User: The target is bacterial arsenate reductase: MSVTLYHNPACGTSRNVLAMIRAAGIEPVVVEYLKTPPTRAELDGLAARLVVPVRDLLRVRGTPYAELGLDDPALTDGQILDAIAAHPVLLNRPVVMTDQAARPCRPKEILFEILPQARPATP

The starting nanobody, numbered sequentially, is: EVQLVESGGGVVQPGGSLRLSCAASGFTLSLYNMYWYRQAAGIERELIASITMFGRTKYVDSVKGRFTISRDNSENTMYLQMNSLRAEDTGLYYCAKEEFYYDIELDNFSKNLYWGQGTLVTVSS

All structures and binding changes here come from a computational model's assessment of each variant's interface, not from measurement.

What happens with F54Y, F100M and I104Y in the binder?

Expert: F54 rests on the target's L70, L75 and Q79, F100 lies against its P64, E67, L68 and H87, and I104 grazes its N8, A10 and L34. Predicted affinity decreases sharply. The model finds no reliable binding arrangement, so contacts cannot show which substitution is responsible.

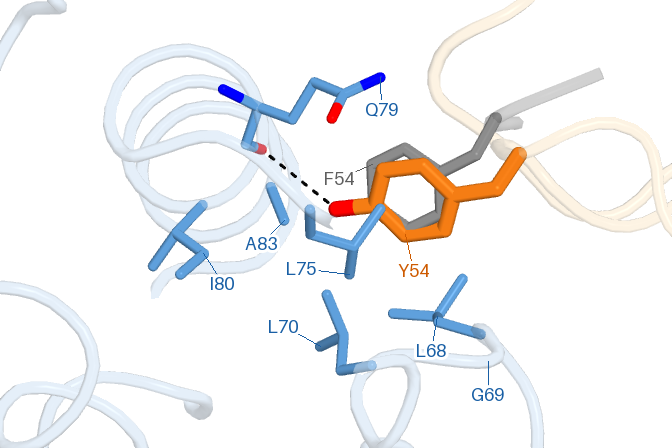
F54Y is shown with the old side chain gray, the new one orange, and target residues including L70, L75 and Q79 blue. In every panel, a dashed line is a polar contact in that particular model; the text counts only contacts that most of the models share.

User: What about F100W with I104V?

Expert: These replace the same phenyl ring by target L68 and H87, and the loosely placed isoleucine. The pair is expected to hurt. W100 keeps target P64 and E67 but loses L68 and H87, while V104 settles against target L34. The larger indole may fit this patch less well, though its effect is not isolated.

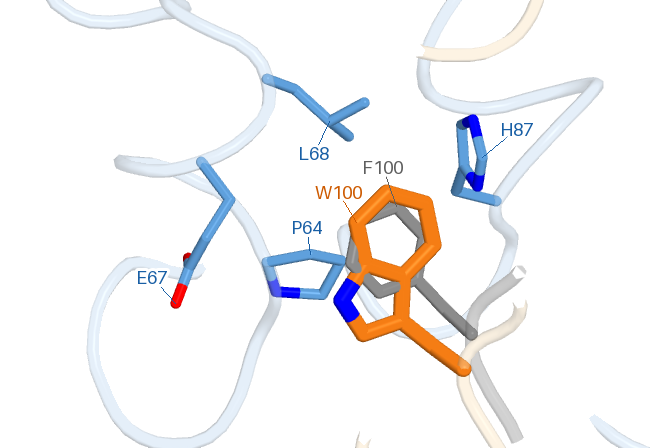
F100W is shown beside target P64, E67, L68 and H87.

User: How do L31G, F54H and F109L fare?

Expert: L31 touches target A86 and makes a backbone hydrogen bond to H87. F54 sits on the target's L70 patch, and F109 covers its G62, T63, P64 and E67. Predicted affinity decreases. G31 keeps only the hydrogen bond, L109 reaches only T63 and P64, and H54 trades target L70 and Q79 for a hydrogen bond to D72. Lost nonpolar contact plausibly outweighs that new bond.

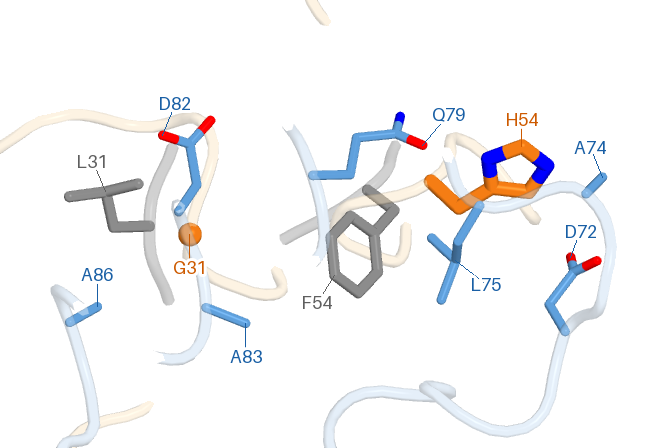
F54H and L31G appear with target D72, L75, Q79 and A86.

User: And M53T alone?

Expert: M53 leans on target A83. This substitution is expected to hurt. T53 hydrogen-bonds to the target's L68 backbone but leaves A83, suggesting that methionine's long nonpolar reach is worth more here.

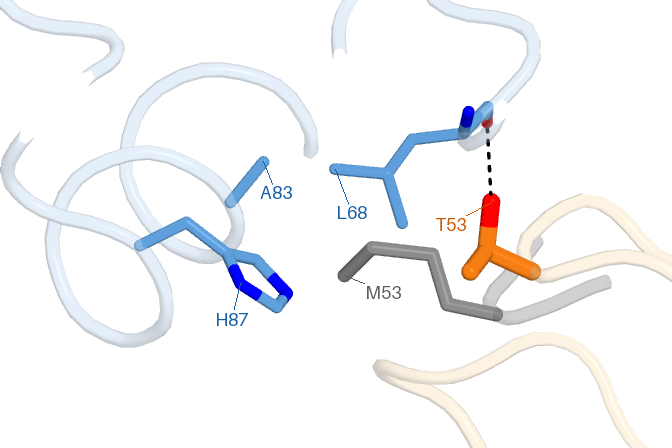
M53T is drawn near target L68, A83 and H87.

User: What do L31D and E98L do?

Expert: L31 contacts target A86 and H87, while E98 only brushes target E67. Predicted affinity increases, making this the best design so far. D31 preserves both contacts, and L98 rests against E67. Binder K111 now also meets E67, and binder M53 and I104 gain target L68 and K35, respectively. Removing a negative charge beside E67 probably eases repulsion, but neither substitution is tested alone.

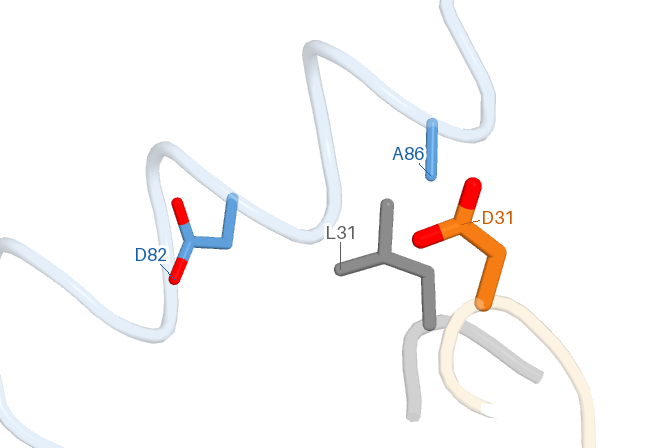
L31D is shown next to target D82 and A86.

User: With those carried forward, what does Y102H do?

Expert: In this design, Y102 hydrogen-bonds to target N8 and lies against L34 and V89. There is a large decrease in predicted affinity. H102 makes no lasting contact, and nearby binder I104 loses target K35. The shorter, more polar histidine apparently cannot bridge the site as tyrosine does.

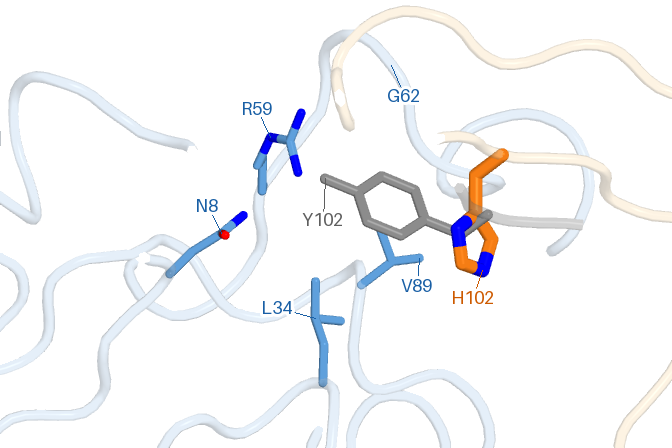
Y102H appears among target N8, L34 and V89.

User: What about Y32R, Y102W and K111E?

Expert: Y32 touches target H87, Y102 spans the target's N8, L34 and V89, and K111 forms a salt bridge with target E67. This variant is expected to hurt badly, and its placement is uncertain. Putting a negative charge beside E67 and removing tyrosine's hydroxyl at 102 could both contribute.

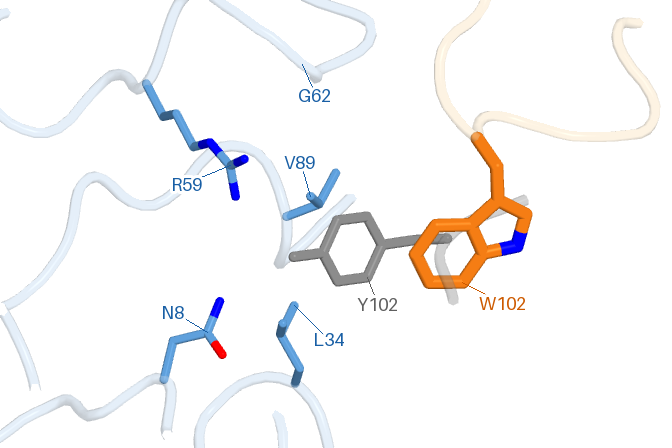
Y102W is overlaid on the earlier design's pose near target N8, L34 and V89.

User: And F54N, Y102F and F109Y?

Expert: F54 contacts target L70, L75 and Q79, Y102 bonds to target N8, and F109 covers target G62, T63 and P64. Predicted affinity decreases steeply, with no dependable complex to inspect. Asparagine offers little nonpolar surface and phenylalanine lacks a hydrogen-bonding hydroxyl, but the cause remains unresolved.

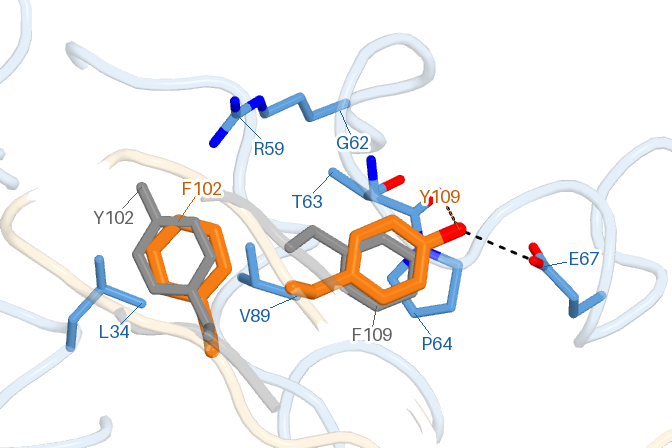
F109Y and Y102F are drawn with target L34, G62, T63, P64 and V89.

User: How about D31E, L98I and Y102R?

Expert: D31 meets target A86 and H87, L98 rests on target E67, and Y102 fills its site by target N8, L34 and V89. Together they are expected to hurt greatly. E31 keeps the contacts, but I98 loses E67, R102 merely skims L34, and binder I104 leaves target L34 and K35. The damage therefore seems to lie in CDR3, the loop carrying 98, 102 and 104.

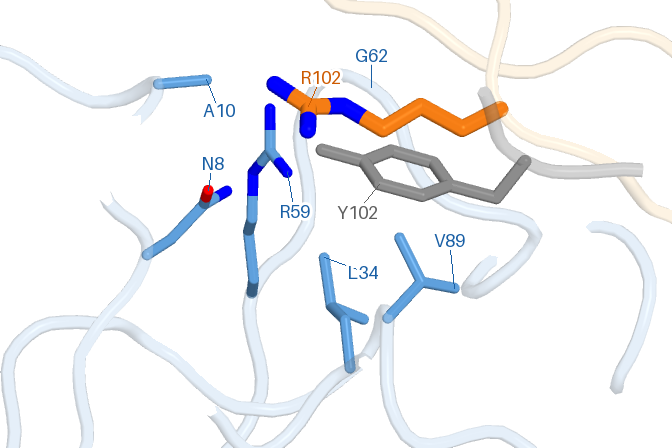
Y102R is shown near target N8, A10, L34 and V89.

User: What happens with I104W and F109L?

Expert: I104 lies against target L34 and K35, and F109 against target G62, T63 and P64. Predicted affinity decreases markedly, and the model cannot place the binder with confidence. Crowding at 104 or reduced coverage at 109 might be responsible.

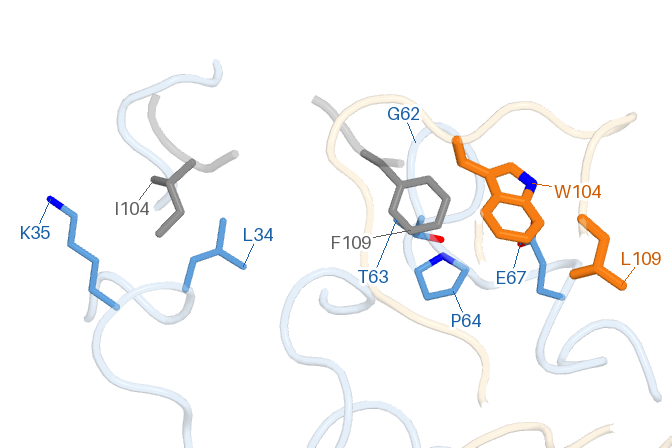
I104W and F109L are overlaid on the earlier design's pose by target L34, K35, T63 and P64.

User: What does F54Y do by itself?

Expert: F54 nestles against target L70, L75 and Q79. Adding just a hydroxyl is expected to hurt severely, leaving no convincing binding arrangement. This leucine-lined patch may lack room or a polar partner for a hydroxyl at the ring's tip. That substitution could also suffice to explain the first variant.

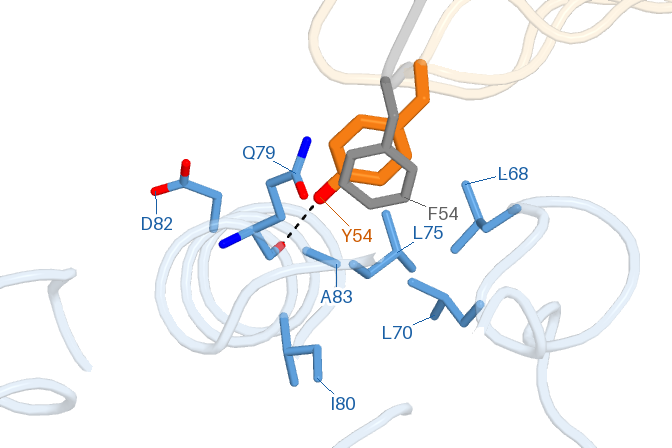
F54Y appears among target L70, L75, Q79, I80 and A83.

User: And T52G?

Expert: T52 makes only glancing contact with target L68. Predicted affinity increases, and G52 joins D31 and L98 in the best design so far. Glycine has no persistent target contact, so the contacts do not explain the gain.

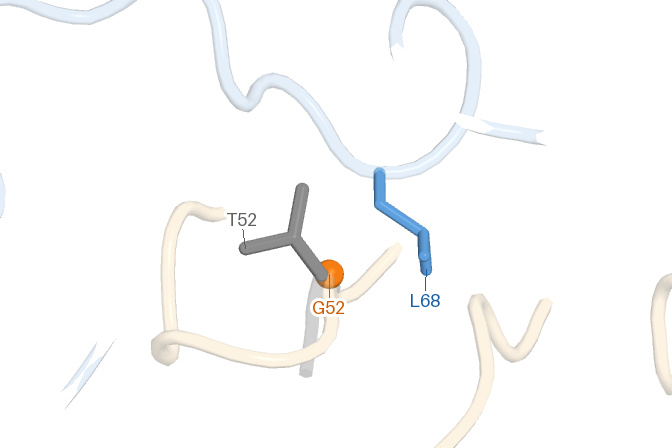
T52G is drawn beside target L68.

User: From there, what about N33T, G52F and K111S?

Expert: N33 hydrogen-bonds to the backbone of target E67, G52 has no regular partner, and K111 pairs with E67's charge. The combination is expected to help and becomes the best design so far. T33 keeps the hydrogen bond, S111 gives up the salt bridge, and F52 spreads across target E67, L68 and G69. Binder M53 exchanges its packing on L68 for a backbone-to-backbone hydrogen bond and reaches target H87, while F54 gains target D82. Binder D31 and F100 lose A86 and E67, respectively. Closer seating of the CDR2 loop, which carries 52 to 54, may outweigh those losses, though no single substitution can take the credit.

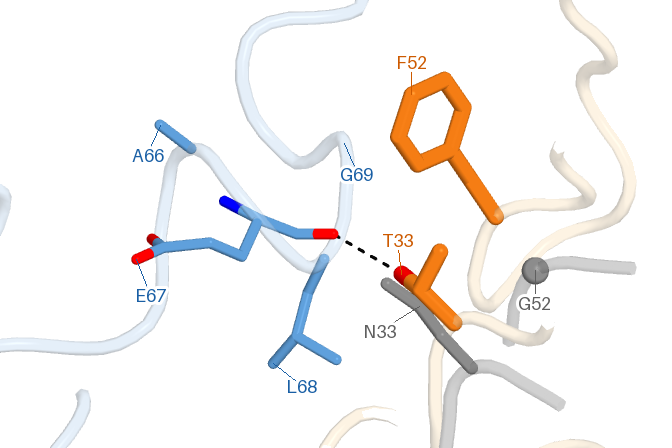
G52F and N33T are shown along target A66, E67, L68 and G69.

User: How do F52R and Y102Q fare?

Expert: F52 covers target E67, L68 and G69, and Y102 engages target N8, L34 and V89. Predicted affinity decreases. R52 retains L68 and G69, while Q102 retains only V89. Binder D107 picks up a hydrogen bond to N8, apparently too little to replace what the rings supply.

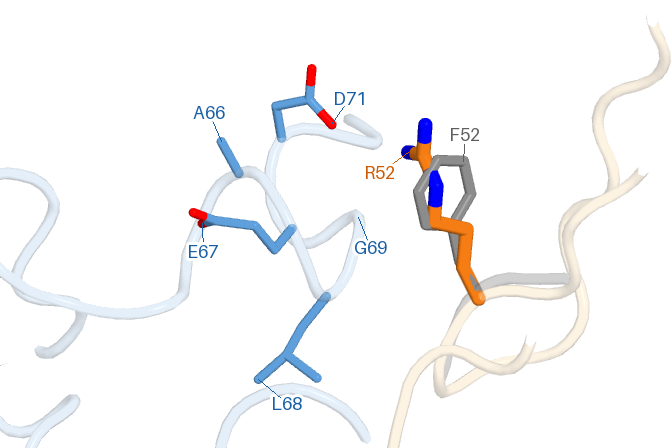
F52R appears with target E67, L68, G69 and D71.

User: What about F52T, M53Q and Y102H?

Expert: F52 lies along target E67 to G69, M53 contacts target L68, A83 and H87, and Y102 bridges target N8, L34 and V89. This set is expected to hurt substantially, and no trustworthy complex emerges. Y102H is a likely contributor, given its earlier effect alone.

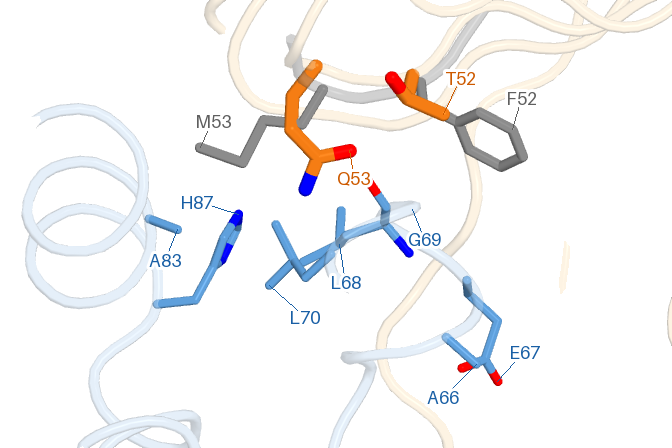
M53Q and F52T are overlaid on the earlier design's pose near target L68, G69, A83 and H87.

User: And D31N with F52E?

Expert: D31 makes a backbone hydrogen bond to target H87, and F52 touches target E67, L68 and G69. Predicted affinity is essentially unchanged, so the best design so far stays. N31 keeps the bond and E52 keeps L68 and G69, although binder R56 loses its salt bridge with target D72. Position 52 may not strictly need a ring.

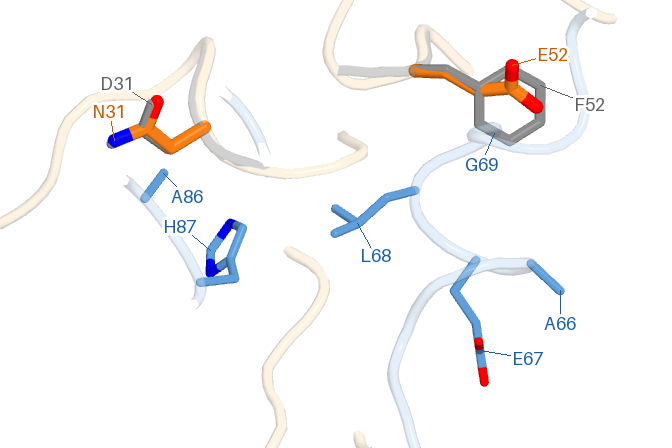
F52E and D31N are drawn with target E67, L68, G69 and H87.

User: What do T33N and F52G do?

Expert: T33 bonds to the backbone of target E67, beside F52 on target E67 to G69. Restoring the earlier residues decreases predicted affinity. N33 keeps the bond, but G52 loses contact, M53 loses its backbone bond to target L68 and its contact with H87, and F54 leaves target D82. Because S111 remains, this supports a joint contribution from T33 and F52, probably through how CDR2 sits.

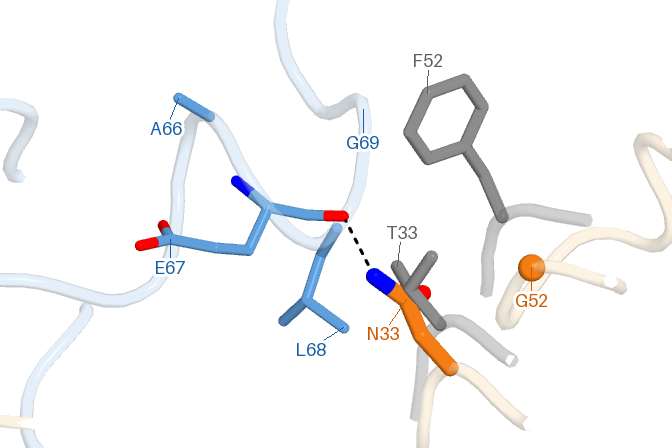
F52G and T33N are shown beside target A66, E67, L68 and G69.

User: Which design is best overall?

Expert: It carries L31D, N33T, T52F, E98L and K111S, with a confidently modelled interface and a large increase in predicted affinity over the start: EVQLVESGGGVVQPGGSLRLSCAASGFTLSDYTMYWYRQAAGIERELIASIFMFGRTKYVDSVKGRFTISRDNSENTMYLQMNSLRAEDTGLYYCAKLEFYYDIELDNFSSNLYWGQGTLVTVSS

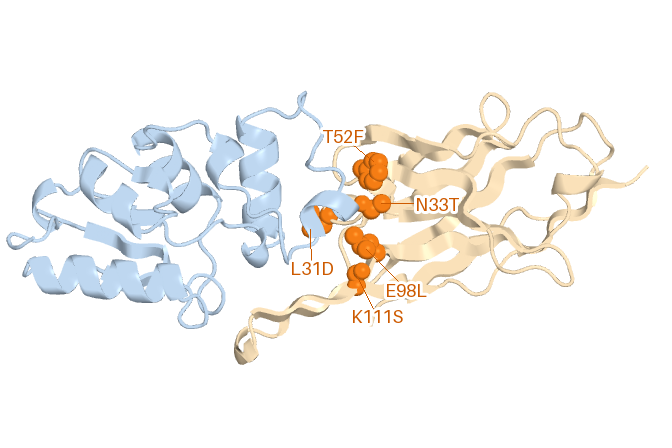
The whole complex shows the target in pale blue and the binder in pale orange, with side chains that differ from the start as orange spheres.

User: What does this target want from a binder?

Expert: The predictions most clearly favor phenylalanine at 54 against target L70 and L75, a long nonpolar methionine at 53 reaching target A83, and tyrosine at 102, bonding to target N8 while covering L34 and V89. Combined substitutions favor uncharged leucine at 98 beside target E67, phenylalanines at 100 and 109 around target P64, and T33 paired with a side chain at 52 that covers target L68 and G69. Position 31 looks tolerant, probably because it bonds through the backbone. Binder D107 forms salt bridges with target R59 and R93, and binder R56 with target D72, though neither is ever substituted.

The predictions argue against a hydroxyl on the ring at 54, a short threonine at 53, and replacing Y102. Variants that gain a hydrogen bond while giving up established nonpolar contact generally have lower predicted affinity.